# Minibinder mutations against an Acidilobus plasmid stabilization protein

Target, a plasmid stabilization protein from Acidilobus (possibly one domain of it): MSAYKHEAVVRESFEKTFRKLEDEVKERVRKRVEELLQGQAFWKPLRGPLRGLKATRVGKWRIIFSDKKPCVIDLLYLSPRETAYERL

Starting minibinder: HLSRRQRRLMRRIRRLIRRYRRLAKQAVNPEHRTLPAAVLYLDPGVKLSEAELEAIVASVKRHEAELKRNIREERRNGGKGAAAQ

The two are predicted to dock like this:
Amino acid sequence: MSAYKHEAVVRESFEKTFRKLEDEVKERVRKRVEELLQGQAFWKPLRGPLRGLKATRVGKWRIIFSDKKPCVIDLLYLSPRETAYERL
Amino acid sequence: HLSRRQRRLMRRIRRLIRRYRRLAKQAVNPEHRTLPAAVLYLDPGVKLSEAELEAIVASVKRHEAELKRNIREERRNGGKGAAAQ
């Protein structure tokens, strides 16, 4: 049973973008993080320079994260859209 | 609308996060300079139950303990600071 407590941590860049969001969007991001922790969020792997990372969508935003470390979701970026670097 | 206990817990959480941020400045590895996800809940309009607030306190304390261990490990593995490690 490897799905004990998944904990989330945030990188400074994620937090800085999060603080600028409208309150409604902030709440949707919080909910999506909870869904990731529960293993209930849809996500896709990223390619190119972000290879090894994953993305999950919240409206026009995407949460870029890593789950390589057991039991930890590492929230790296909030991106308004996938950009050219995902196509590399 | 928050109760007196909820307001007290929120103040405690803010103090713990400030302490955590100061400690995190000692970490060299970017992977060890993360913040607890609790920081996402510190907006004035967020209403959390007393139980949820207590859980956040416990989570921040766990993350602080881990951060301290990571800093000690960095110093053992890398030796002294960037110039002397």

All structures, and every gain, loss or lack of change in binding described here, were computed rather than measured.

## The binder's helices and connecting loop

The first design combined V39->P and Y41->L in the binder's second helix, and its predicted binding was much weaker than that of the starting sequence. Binder V39 had rested against target E15, while Y41 had lain along target R30 and formed a hydrogen bond with E34. The variant could not be placed reliably on the target. Leucine has no hydroxyl to offer E34, and proline can distort a helix, so either mutation could have been responsible. Neither was kept.

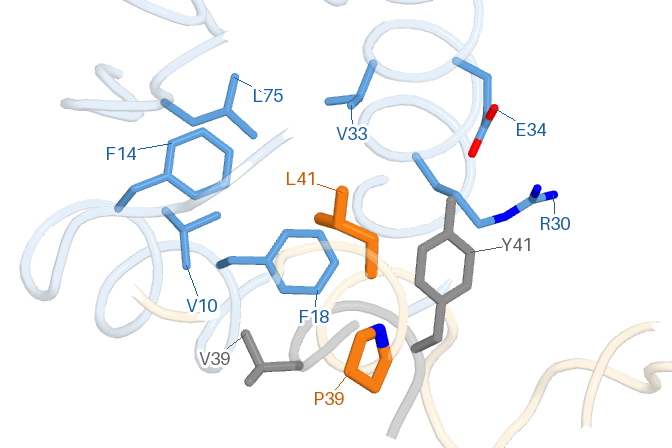
Binder mutations V39->P and Y41->L near target V10, F14, F18, R30 and E34, with old side chains in gray, new ones in orange and target residues in blue. Here and below, any dashes link polar atoms that lie close in one sampled model; the discussion ignores those that don't recur across predictions.

Introducing R33->K and T34->V into the loop before that helix made predicted binding stronger. Binder residue 33 had no persistent contact with the target as either arginine or lysine. T34 had leaned on target V9, and the valine, which has a methyl in place of the hydroxyl, touched both V9 and R11. Nearby, binder L35 reached target E15, and binder E31 gained a salt bridge with target R11, although it also came close to the like-charged D74. A more hydrophobic residue 34 may have helped seat the loop, but the mutations were not tested separately. This became the best design so far, and both were carried forward.

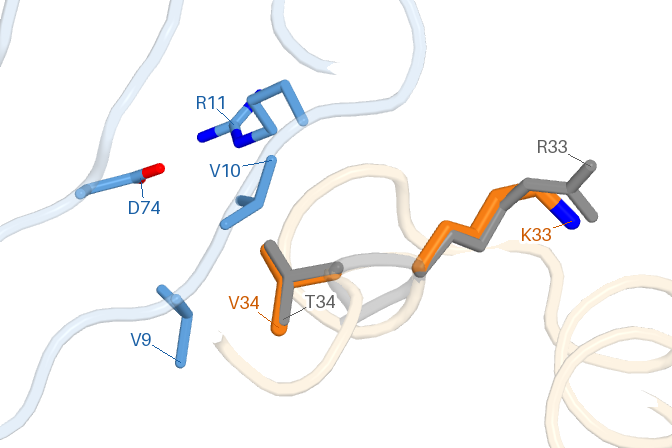
Binder mutations T34->V and R33->K, shown with target V9, V10, R11 and D74.

With R75->A in the binder's third helix, predicted binding was weaker than for the best design so far. Neither the arginine nor the alanine made lasting contact with the target, yet binder E31 lost its salt bridge to target R11 and V34 no longer touched that residue. Local contacts did not explain the result, which may have reflected an indirect effect on the binder's fold. R75 was retained.

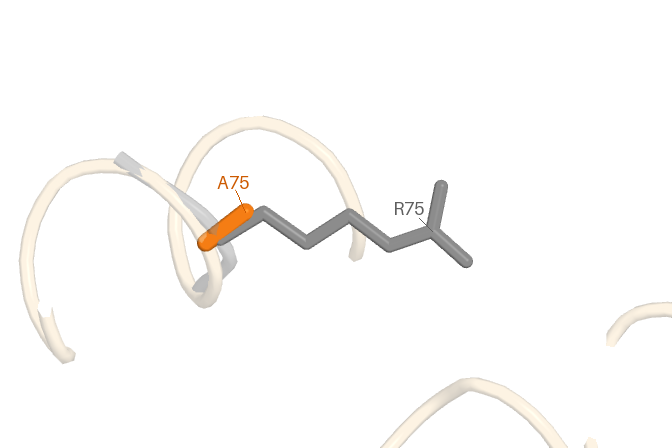
Binder mutation R75->A, with the old binder laid onto the new pose and no target residue close enough to be drawn.

## The hydrophobic patch around target F14 and F18

The mutation L40->H, in the second helix, left predicted binding far weaker. Binder L40 had nestled among target V10, F14 and F18, with its backbone hydrogen-bonded to R30. With histidine, no dependable arrangement of the complex emerged. A flat, polar ring was probably a poor substitute for a branched hydrocarbon on such a nonpolar surface, and the mutation was discarded.

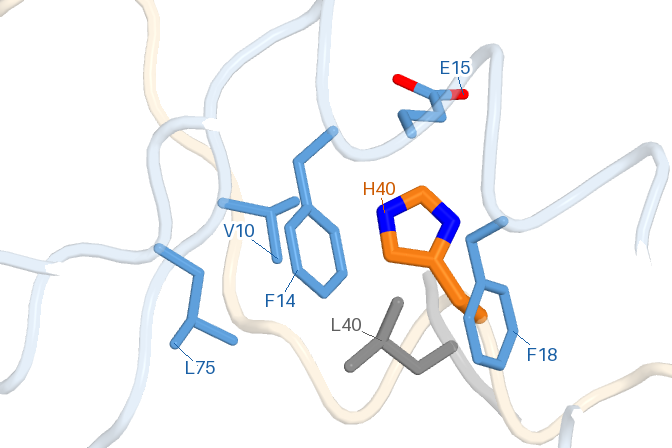
Binder mutation L40->H beside target V10, F14, F18 and L75.

At the same position, L40->E also gave much weaker predicted binding than the best design so far. Again the binder's placement was uncertain. Occupying the leucine's site would mean stripping water from a carboxylate and setting it against valine and phenylalanines, which cannot offset its charge. Together, the two substitutions suggested that this patch needed a hydrophobic partner, and L40 stayed.

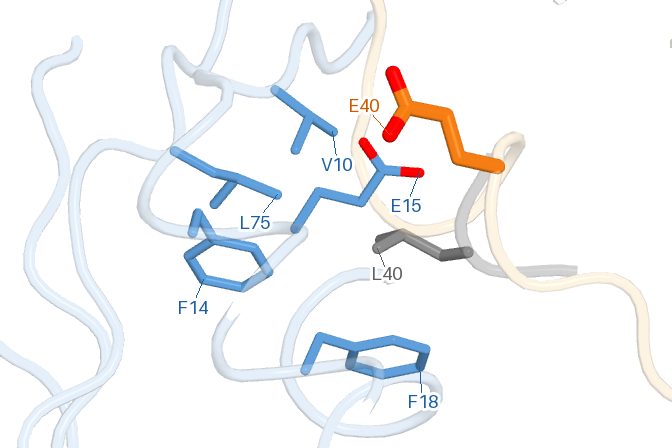
Binder mutation L40->E near target V10, F14, E15 and F18, with the variant laid onto the earlier design's pose.

## The loop beside target V10 and R11

Predicted binding became much weaker when the loop received L35->V. Binder L35 had formed a backbone-to-backbone hydrogen bond with target V10, and had also lain against V10 and E15. Valine preserved the V10 interactions but no longer reached E15. The salt bridge from binder E31 to target R11 and the contact of binder V39 with V10 disappeared, while binder V34 and H63 picked up contacts with target V10 and E7, respectively. The shorter, beta-branched side chain may have shifted how the loop sat, and it was not adopted.

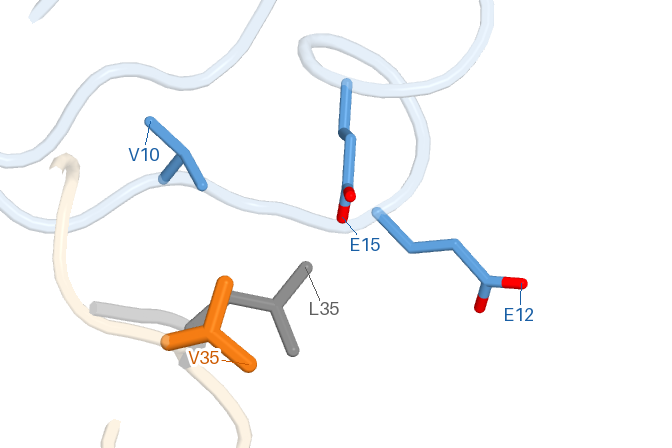
Binder mutation L35->V next to target V10, E12 and E15.

A design pairing E31->G with L35->A was predicted to bind far more weakly than the best design so far. Glycine gave up the salt bridge with target R11 and only grazed that residue. Alanine kept the backbone hydrogen bond to target V10 but lost the leucine's packing against V10 and E15, and binder V39 also came away from V10. Lost side-chain bulk and a more flexible loop could both have contributed. The backbone bond evidently could not compensate, and both mutations were dropped.

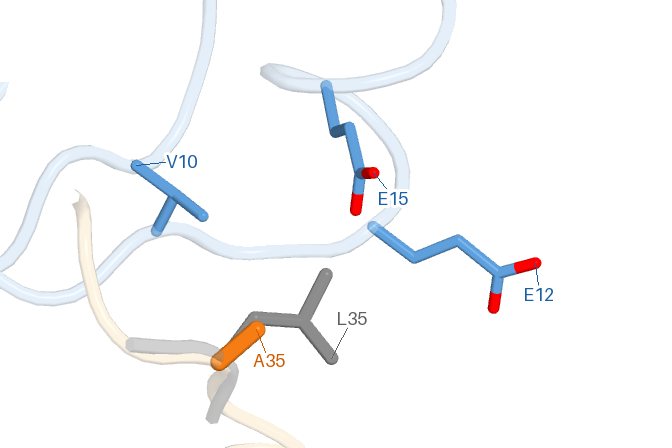
Binder mutation L35->A with target V10, E12 and E15.

On its own, E31->Q weakened predicted binding. Glutamine resembles glutamate in size but is neutral, so it removed both the salt bridge to target R11 and the unfavorable proximity of charges at D74, leaving only a marginal contact with R11. Binder L35 also lost touch with target E15, as did binder V39 with target V10. In this design's setting, the negative charge appeared to do more good than harm, perhaps by helping to position the loop. E31 was kept.

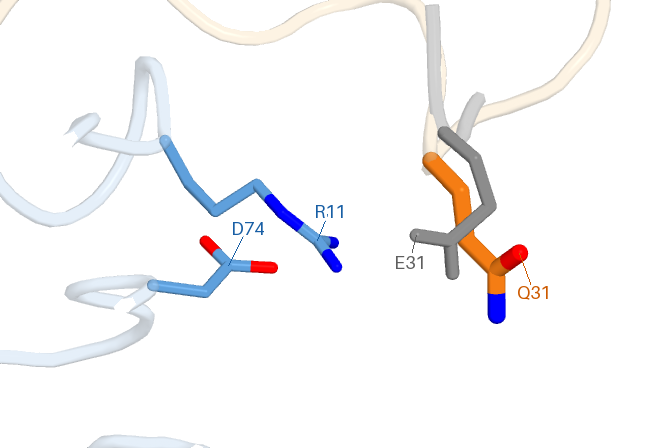
Binder mutation E31->Q near target R11 and D74.

## The first helix opposite target E15

The combination of R21->D and V39->H produced weaker predicted binding. Binder R21, in the first helix, had formed a salt bridge with target E15 while sitting near the positively charged R19. The short, acidic aspartate made no consistent contact. At position 39, histidine still met target E15 but lacked the valine's contact with V10, and binder D43 stopped packing against target K26. Losing a partner for E15 and losing nonpolar contact with V10 were both plausible causes, and neither mutation was carried forward.

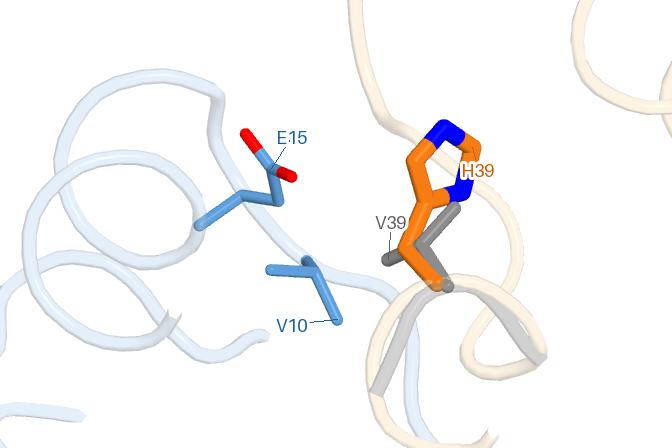
Binder mutation V39->H beside target V10 and E15.

For R21->N together with V34->Q, predicted binding was considerably weaker than for the best design so far. Asparagine did not engage the target, so the salt bridge with E15 was gone. Glutamine at 34 stayed against target V9 and exchanged the valine's R11 contact for a hydrogen bond to D74. Binder E31 lost its salt bridge with target R11, and L35 lost its packing against target V10. The new hydrogen bond apparently did not make up for these losses, although the blame could not be divided between the mutations. Both were set aside.

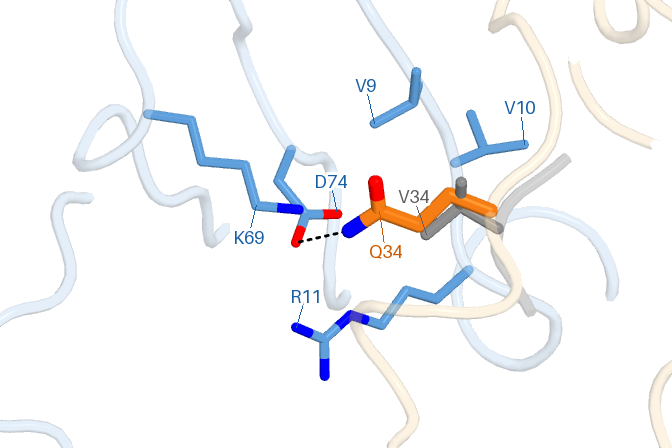
Binder mutation V34->Q among target V9, V10, R11, K69 and D74.

Much weaker predicted binding followed from R21->E and L35->N. The model gave no trustworthy position for this binder, so new contacts could not be assigned. Glutamate would bring a negative charge toward target E15, where arginine had supplied a positive one, and asparagine would put a short polar group where leucine had covered target V10 and E15. Either could have disrupted the interface, and the best design so far was unchanged.

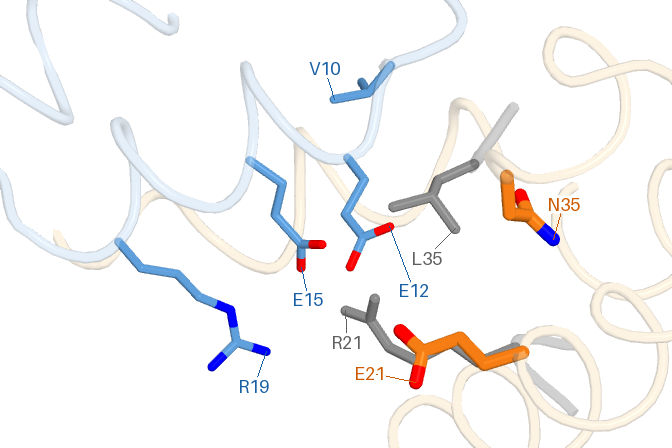
Binder mutations L35->N and R21->E near target V10, E12, E15 and R19, with the variant laid onto the earlier design's pose.

The single mutation R21->H strengthened predicted binding. Histidine replaced the salt bridge to target E15 with a hydrogen bond, settled against target E12, and no longer placed a positive charge near R19. Its ring may have suited this acidic stretch by offering a hydrogen-bond donor along with a surface for packing. The gain came even though binder E31 lost its pairing with target R11 and L35 lost its packing against V10, so those contacts were not indispensable. H21 was carried forward in the new best design so far.

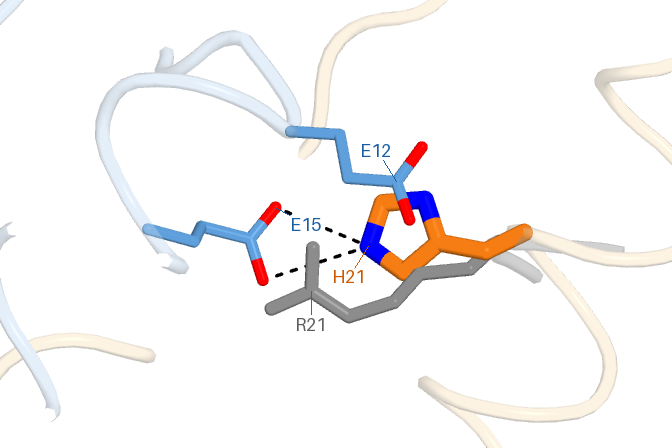
Binder mutation R21->H with target E12 and E15, the old binder laid onto the new pose.

## Target A8 to E12 and the adjoining helix

Predicted binding was essentially unchanged by A24->L and A37->I. In the binder's first helix, A24 had stayed clear of the target, whereas leucine reached E12, a contact that binder H21 then lost. In the second helix, isoleucine still lay against target A8 but lacked the backbone-to-backbone hydrogen bond that A37 had made with it. Binder P30 gained a backbone hydrogen bond to target R11, E31 recovered its salt bridge there, and L35 again packed against target V10. Gains and losses may have offset each other, and the mutations were not kept.

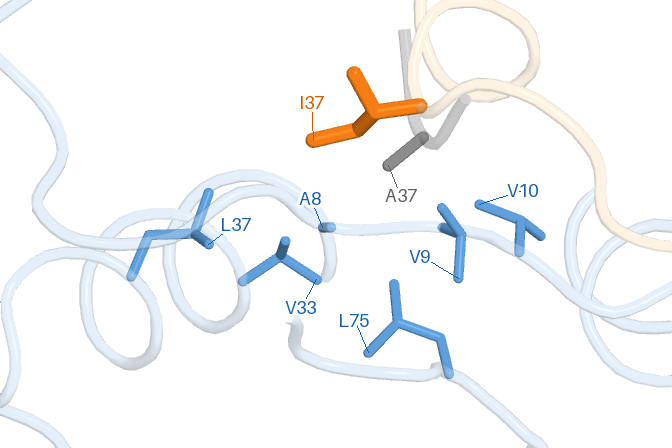
Binder mutation A37->I near target A8, V9, V10, V33 and L75.

The design carrying I17->V and P36->V had much weaker predicted binding than the best design so far. Binder I17, in the first helix, had only brushed target E15, and P36, just before the second helix, had only skimmed target A8, V9 and V10. Such light contacts did not explain why the variant lacked a reliable bound position. Proline may have held the loop in shape, or isoleucine may have supported the binder's own packing. Both original residues remained.

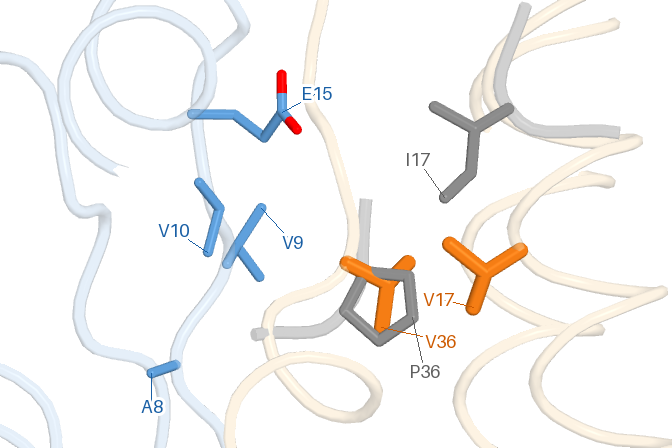
Binder mutations P36->V and I17->V, shown with target A8, V9, V10 and E15.

Enlarging a loop residue through V34->L led to weaker predicted binding. In the best design so far, binder V34 touched only target V9, and leucine touched R11 as well, so the contacts alone did not account for the decline. Valine's compact, beta-branched shape may have suited the loop's backbone better, and it was retained.

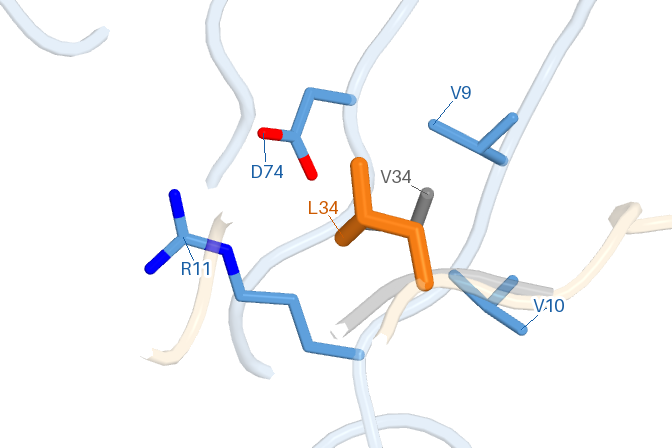
Binder mutation V34->L beside target V9, V10, R11 and D74.

With H21->K, predicted binding stayed about the same. Lysine traded the histidine's E12 packing and E15 hydrogen bond for a salt bridge with target E15, returning a positive charge to the vicinity of R19. Binder E31 paired with target R11 again and L35 regained its packing against V10, but binder A37 lost its backbone bond to target A8. Since lysine was tolerated, relief of repulsion from R19 was unlikely to be the whole reason histidine had improved on arginine. H21 was kept.

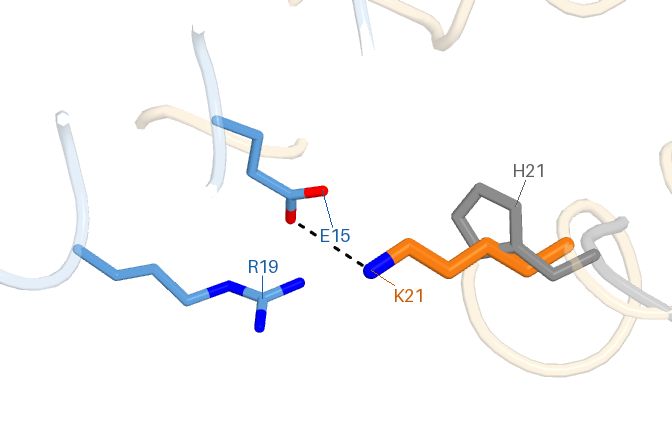
Binder mutation H21->K near target E15 and R19, with the old binder laid onto the new pose.

## The resulting interface

The best design overall carried R21->H, R33->K and T34->V. Its interface was modelled with confidence, and its predicted binding was much stronger than that of the starting minibinder.

Final sequence: HLSRRQRRLMRRIRRLIRRYHRLAKQAVNPEHKVLPAAVLYLDPGVKLSEAELEAIVASVKRHEAELKRNIREERRNGGKGAAAQ

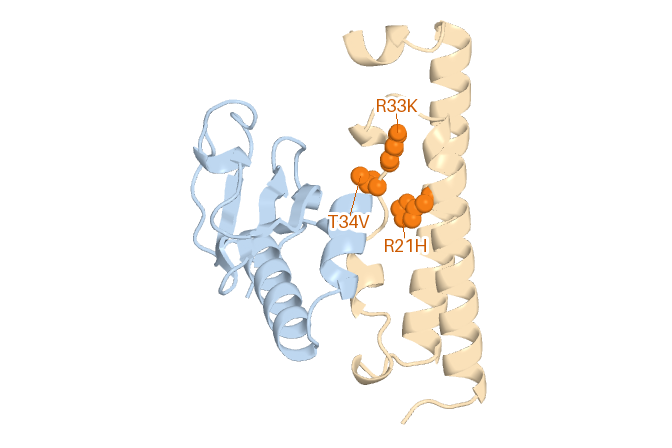
The whole final complex, with the target in pale blue, the binder in pale orange and side chains that differ from the start as orange spheres.

The predictions favored a hydrophobic anchor, binder L40, against target V10, F14 and F18, and strongly disfavored histidine or glutamate there. Beside it, the favored design had binder V39 against target E15, Y41 lying along R30 and hydrogen-bonded to E34, and D43 forming salt bridges with K26 and R30. Positions 39 and 41 were changed only in pairs of mutations and D43 was never changed, so their individual requirements remained open.

Along the target's strand, the predictions favored backbone hydrogen bonds from binder L35 to V10 and from A37 to A8, with a compact valine at 34 against V9. Leucine was preferred at 35, where every design with a smaller or polar residue fared much worse, and glutamate was preferred to glutamine at 31. Opposite target E15, they favored a hydrogen-bond donor able to reach it from position 21, with histidine and lysine about equal, while designs containing aspartate, glutamate or asparagine there, each alongside another mutation, fared worse. They also argued against assuming that extra bulk helps, as at 34, or that residues with little or no target contact, such as binder R75 or the I17 and P36 pair, can be changed freely.